Substitutions in an antibody Fv against Pseudoroseomonas glutathione peroxidase

The target was glutathione peroxidase from Pseudoroseomonas: MSTDTPPDRLSSNPKSPHYDAAAIERGVGVRFKGVEKNNVDEYCVSEGWVRLTLGNSVDRKGNPMTMKLQGTVEPYFRDAG

The starting Fv was: VH: EVQLVESGGGLIQPGGSLRLSCAASGLTLSYYDMHWVRQAPGKGLEWVSVLLNDGITYYADSVKGRFTISRNNSKNTLYLQMNSLRAEDTAIYYCARSISYAFDSWGQGTLVTVSS VL: DIQMTQSPSSVSASVGDRVTITCRASQGISWRLAWYQQKPGKAPQLLIYAAEYLKSGVPPRFSGSGSGTDFTLTITSLQPEDFASYYCQQFVWGTPATFGGGTKVEIK

Predicted structure:
């Protein structure tokens, strides 16, 4: 597995099985449908989706509101340019 | 080794202008989201502004319309242009890089004093 | 804006003491919280991100916990280098970053 490619699935939620501290600390950017997204909580390349935070509103469980969108996901390590 | 070095602080009268600089080494500024965070003497931390890696900017309400964040990629330097300065802008100003929205690298700060 | 209420504002403690600092958000932020240490005359340094994860190089006597609105930073055995100010910070995208008011940990 290449170490210069972010994981197929990555979550910023520390309780998720897809949380990866090394990737998070290194810095991962995400392009969705070719556009940089700055609000990505979680993505999956193979399933083709991102989960985006929608500002300061909370859902019924008291978490910040999010939305899942389908499309092409291209994660990258920010230090790689 | 990542280093961020701020400069351009000083004493200015209310209504005046200053431009702060933050020279970076060990990182390419345009790859990251870069911030200004300030701290009034003896007080806590207050976020001021961000310049995202894609060029989008945001500002705290207290500085909107008066401050402008920018960068010069060839000099690898971040700027804060501060206009219409007020006494409440007196603070140490830090530049900082965020990774996953936490501020993982900070400069040493530069002091701005706004006083008659 | 999301307001962060941090307590206590100061605490006097001895080397070896357990110190607990709390931070409350004005709305739910789930795990989107960081903790910083600031020594006198120095810039802040990141200790903990995502409420509970120690940044690389931070001693294990530091721990973070909490979710939602209530968060805690704990130092389990205070060392001389830990006398500093501590700040929480929320990082919910779409809101200005905001910090707690700080906690000064002083020598008793």
């Amino acid at each position: 597995m290449s170490t210069d490619t972010p994981p197929d699935r990555l979550s910023s939620n520390p309780k998720s099985p897809h949380y990866d501290a090394a990737a998070i600390e290194r810095g991962v950017g995400v392009r969705f449908k070719g556009v940089e997204k700055n609000n990505v909580d979680e993505y999956c390349v193979s399933e083709g989706w991102v989960r985006l935070t929608l500002g300061n509103s909370v859902d019924r469980k008291g978490n910040p509101m999010t939305m899942k969108l389908q499309g092409t996901v291209e994660p990258y390590f920010r230090d790689a340019g | 080794e990542v280093q961020l070095v701020e400069s351009g602080g000083g004493l200015i009268q209310p209504g005046g202008s200053l431009r702060l600089s933050c020279a970076a080494s060990g990182l390419t500024l345009s790859y990251y989201d870069m911030h200004w965070v300030r701290q009034a003497p003896g007080k806590g931390l207050e976020w001021v502004s961000v310049l995202l890696n894609d060029g989008i900017t945001y500002y705290a309400d207290s500085v909107k319309g008066r401050f402008t964040i920018s960068r010069n990629n060839s000099k690898n330097t971040l700027y804060l242009q501060m206009n219409s300065l007020r006494a409440e802008d007196t603070a140490i100003y830090y530049c900082a890089r965020s990774i996953s929205y936490a501020f993982d690298s900070w400069g040493q700060g530069t002091l701005v004093t706004v006083s008659s | 804006d999301i307001q962060m209420t941090q307590s206590p504002s100061s605490v006097s403690a001895s080397v070896g003491d357990r110190v607990t600092i709390t931070c409350r958000a004005s709305q739910g932020i789930s795990w989107r919280l960081a903790w910083y240490q600031q020594k006198p005359g120095k810039a802040p340094q990141l200790l903990i991100y995502a409420a509970e994860y120690l940044k690389s190089g931070v001693p294990p006597r530091f721990s973070g916990s909490g979710s939602g609105t209530d968060f805690t930073l704990t130092i389990t055995s205070l060392q001389p280098e830990d006398f500093a100010s501590y700040y929480c910070q929320q990082f919910v995208w779409g809101t200005p970053a905001t910090f707690g008011g700080g906690t000064k940990v002083e020598i008793k």

All structures and binding effects described here came from computational prediction, not from measurement.

1. The model said heavy N53L, light G28A and light S56G (numbered sequentially along each chain) greatly weakened the interface. Leucine lost the asparagine's hydrogen bond to target Y76, glycine lost the serine's hydrogen bonding to target E25, and light A28 only grazed the surface. Those polar losses probably mattered, although the whole pose also shifted. The starting Fv remained the parent sequence.

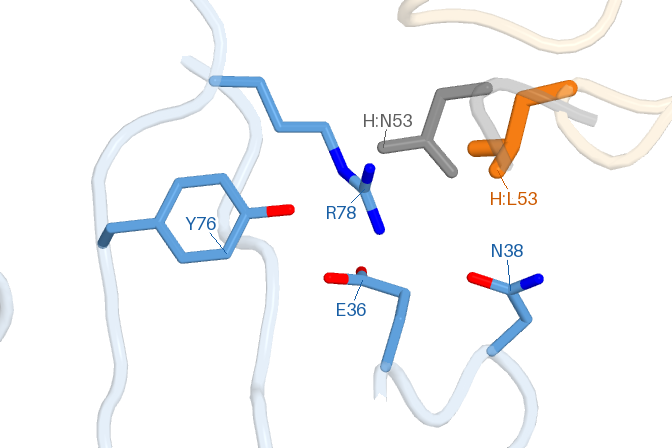
Heavy N53L with target E36, N38, Y76 and R78, showing the old side chain in gray, the new one in orange and target residues in blue. Dashes in these pictures mark polar contacts in a single prediction; only those that persist from model to model count as bonds in the text.

2. For heavy Y31N and L52F, the model expected binding to rise. In CDR-H1, tyrosine had rested against target G81, whereas asparagine hydrogen-bonded with target R78, including its backbone. In CDR-H2, phenylalanine kept leucine's packing against target N38. A firmer hold around R78 was a plausible reason, but neither substitution was tested alone. Both entered the parent sequence.

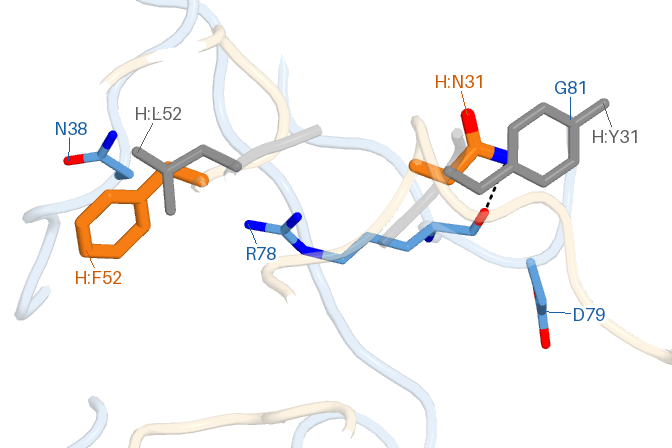
Heavy Y31N and L52F with target N38, R78, D79 and G81.

3. With heavy S100L, light W31Y and light G94N, predicted affinity came out far behind the parent sequence. Leucine added packing against target S12 and I24, tyrosine added hydrogen bonds to target S12 and D41, and asparagine made little contact. Elsewhere, heavy I99 came away from target E25 and light R32 from target P64, so the local gains may have disturbed their surroundings. Nothing was kept.

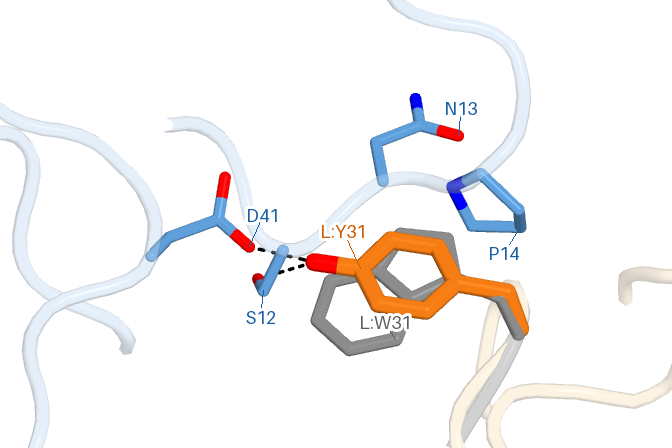
Light W31Y with target S12, N13, P14 and D41.

4. According to the model, heavy N53D and Y101F weakened the interface severely. Heavy N53 had hydrogen-bonded to target E36 and Y76, while heavy Y101 had no consistent partner. The variant could not be placed reliably, so repulsion between the new aspartate and E36 was only a chemical guess. The parent sequence stood.

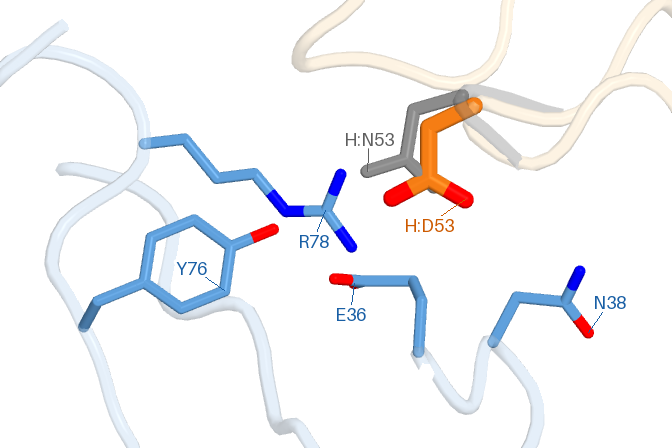
Heavy N53D laid onto the parent's pose, with target E36, N38, Y76 and R78.

5. For heavy N31H, heavy N53Y and light W93N, binding was expected to fall sharply. Histidine still bonded to the target R78 backbone, and tyrosine made extensive contacts around target E36, though without the bond to Y76. In CDR-L3, asparagine gave up tryptophan's packing on target N38, T53 and L54. Losing that aromatic surface may have outweighed the additions, and the set was dropped.

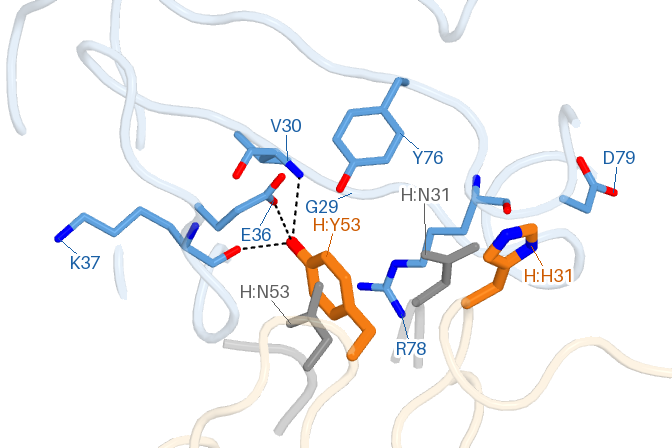
Heavy N53Y and N31H with target G29, V30, E36, K37, Y76, R78 and D79.

6. The model said heavy I99V, heavy Y101F and light S56R weakened the interface. In CDR-H3, isoleucine had sat against target E25 and G27, which the shorter valine scarcely reached. Arginine lost the serine's hydrogen bond to E25. New packing between phenylalanine and target S12 apparently did not compensate, and the parent sequence was retained.

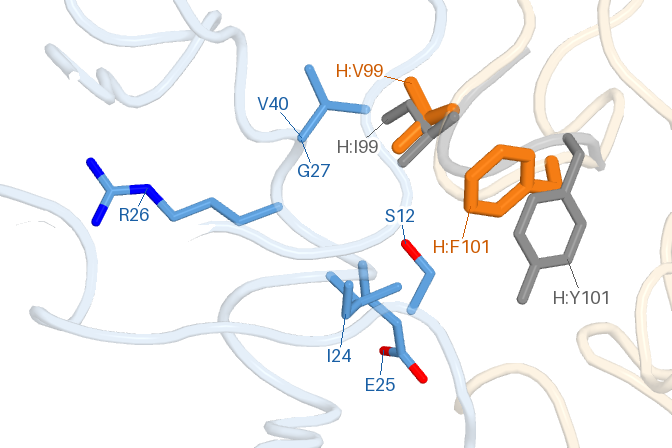
Heavy I99V and Y101F with target S12, I24, E25, R26, G27 and V40.

7. For heavy D54W and Y101D, the model expected a large drop in binding. Heavy D54 had contacted target E36 and hydrogen-bonded to target N38; tryptophan merely lay against N38. Neighboring heavy N53 also lost its hold on E36, suggesting that the bulky ring unsettled CDR-H2. Heavy D101 found no stable partner. Neither substitution went forward.

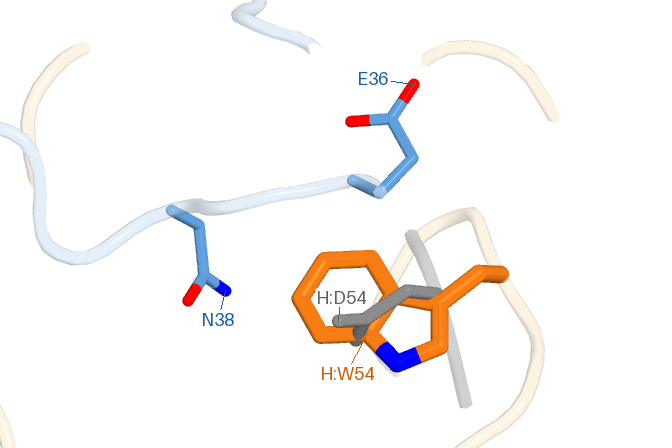
Heavy D54W with target E36 and N38.

8. The light G28F and G94E variant fell well behind the parent sequence in predicted affinity. Both glycines had only brushed the target. Phenylalanine now leaned on target G62 and glutamate engaged nothing consistently, while light S30 lost its bond to target N63 and light V92 its packing on target P64. These loops may have needed glycine's small size or flexibility. Both glycines stayed.

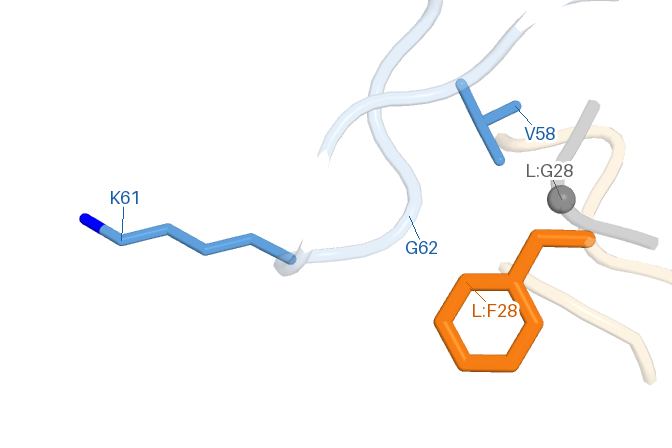
Light G28F with target V58, K61 and G62.

9. In the model, light W31N, S56Y and W93V made the interface much weaker. Light W31 had covered target S12, N13 and P14, light W93 the patch around target N38, and light S56 had bonded to target E25. No dependable pose emerged, so the removal of both large rings was a likely but unconfirmed cause. The variant was discarded.

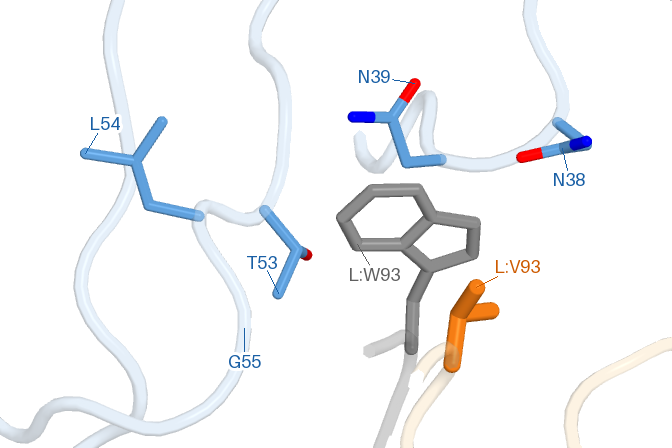
Light W93V laid onto the parent's pose, with target N38, N39, T53, L54 and G55.

10. For heavy F52I, heavy I99L and light S30K, binding was predicted to fall steeply. Isoleucine hardly reached target N38, and leucine kept target G27 but lost E25. Lysine exchanged a hydrogen bond to target N63 for a salt bridge to target D41, yet the bridge from heavy D33 to target R78 disappeared. The heavy-chain losses seemed to dominate, and none of the set was kept.

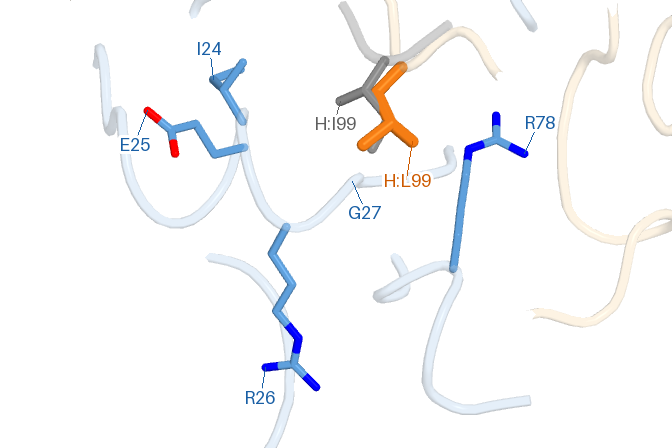
Heavy I99L with target I24, E25, R26, G27 and R78.

11. With heavy N31R, light G28Y and light R32D, computed affinity came out behind the parent sequence. The new arginine bonded along the target's C-terminal backbone, and tyrosine met target R60. However, light R32's salt bridge to target D41, hydrogen bond to target T53 and packing on target P64 all vanished. Reversing the charge facing D41 was the likeliest cost. The parent sequence carried on.

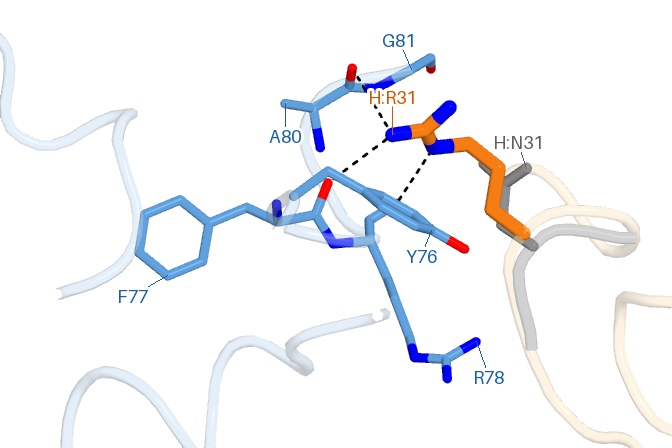
Heavy N31R with target Y76, F77, R78, A80 and G81.

12. The model said light I29V and S56L weakened the interface. Light position 29 made only marginal contact either way, while leucine could not replace serine's hydrogen bond to target E25. This pointed to the small hydroxyl side chain as useful, although valine might also have altered CDR-L1 internally. Both were left out.

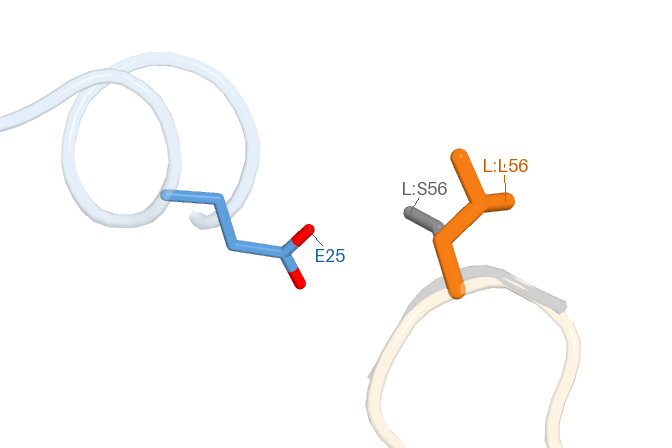
Light S56L with target E25.

13. For light W31Y, Y53T and W93Y, the model expected binding to rise. Light Y31 preserved the packing on target S12, N13 and P14, and added a hydrogen bond to target D41. Light T53 traded ring packing for a hydrogen bond to target Y19, perhaps making room for light Y49 to bond to the target A21 backbone and light A50 to meet Y19. Light Y93 covered less than tryptophan but still lay against target N38 and N39. All three joined the parent sequence. W31Y had also appeared in round 3, suggesting that its companions caused that loss.

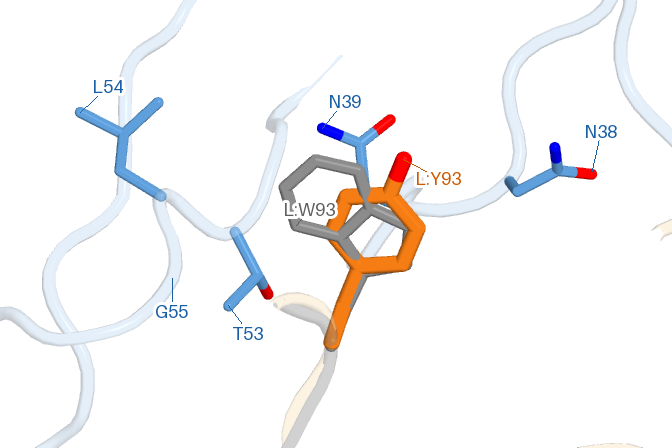
Light W93Y with target N38, N39, T53, L54 and G55.

14. The predicted affinity of the heavy S100G and Y101F variant came out about even with the parent sequence, which was retained. Both positions had little target contact before or after, so their hydroxyls appeared dispensable. This also made Y101F a less likely culprit in rounds 4 and 6.

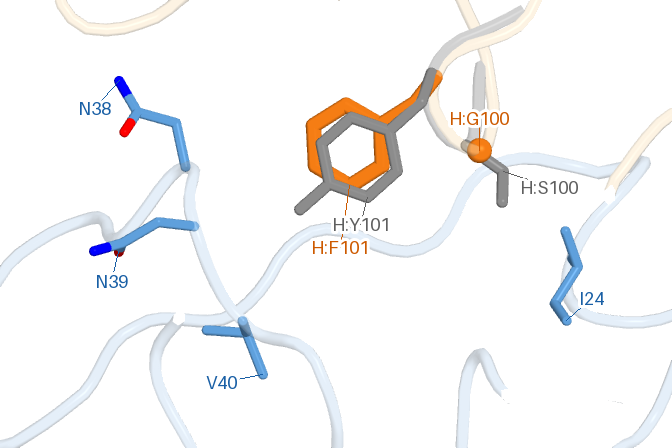
Heavy Y101F and S100G with target I24, N38, N39 and V40.

15. By the model's account, heavy I99T and light R32L weakened the interface. Threonine lost isoleucine's snug fit against target E25 and G27, and leucine could not reproduce arginine's polar bonds to target D41 and T53. Either loss could have explained the result, echoing rounds 6 and 11. Neither substitution was adopted.

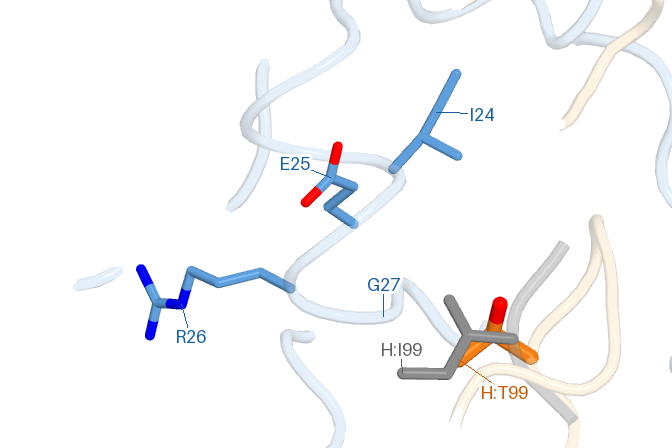
Heavy I99T with target I24, E25, R26 and G27.

16. For heavy N31Y, light T53Y and light T95S, the model expected binding to fall a long way. Heavy Y31 lost asparagine's bond to the target R78 backbone. Light Y53 regained packing on target P14, Y19 and A21, but threonine's hydrogen bond went, along with the contacts light Y49 and A50 had gained. Serine replaced packing on target N56 with a hydrogen bond. Undoing earlier gains probably contributed, and the set was rejected.

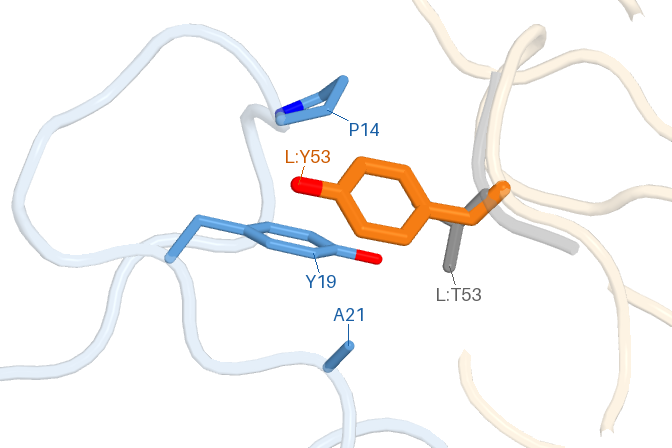
Light T53Y with target P14, Y19 and A21.

The best design came from round 13 and carried heavy Y31N and L52F plus light W31Y, Y53T and W93Y. It was predicted to bind far better than the starting Fv, with a confidently modelled interface.

Its sequence was: VH: EVQLVESGGGLIQPGGSLRLSCAASGLTLSNYDMHWVRQAPGKGLEWVSVLFNDGITYYADSVKGRFTISRNNSKNTLYLQMNSLRAEDTAIYYCARSISYAFDSWGQGTLVTVSS VL: DIQMTQSPSSVSASVGDRVTITCRASQGISYRLAWYQQKPGKAPQLLIYAAETLKSGVPPRFSGSGSGTDFTLTITSLQPEDFASYYCQQFVYGTPATFGGGTKVEIK

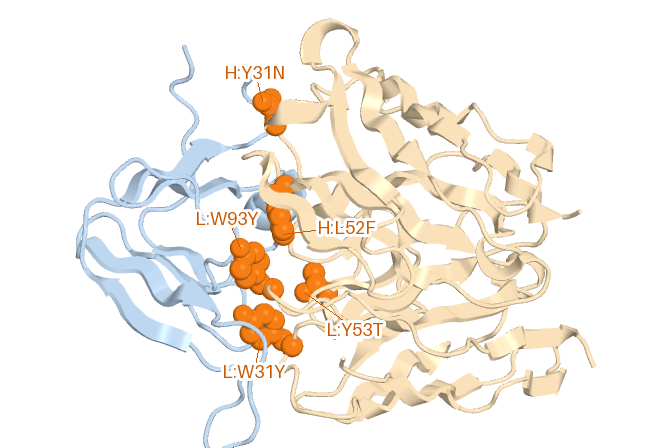
The final complex, with the target in pale blue, the binder in pale orange and side chains that differ from the start as orange spheres.

On the heavy chain, the predictions favored surrounding target R78 with an asparagine at 31, an aromatic ring at 32 and an acid at 33. In CDR-H2 they favored F52 against target N38, with the compact polar N53 and D54 serving target E36, N38 and Y76. Heavy I99 fitted target E25 and G27 more fully than valine, leucine or threonine, whereas heavy 100 and 101 tolerated losing their hydroxyls.

On the light chain, the predictions favored Y31 over the target S12 to P14 loop, with its hydroxyl and the positive R32 both facing target D41. They also favored an aromatic residue at light 93 against target N38 and N39. In and beside CDR-L2, the preferred arrangement paired light E52 with target K15, the small light T53 with target Y19, and light Y49 and S56 with target E25.

Variants were predicted to bind worse when they replaced heavy N53, light R32 or light S56, removed the ring at light 93, or added bulk at heavy 54 or the light-chain glycines 28 and 94. Since substitutions always came in groups, these preferences remained inferences. Overall, the predictions favored adding hydrogen bonds while preserving the existing salt bridges and core packing, and extra contacts from larger side chains were often not enough.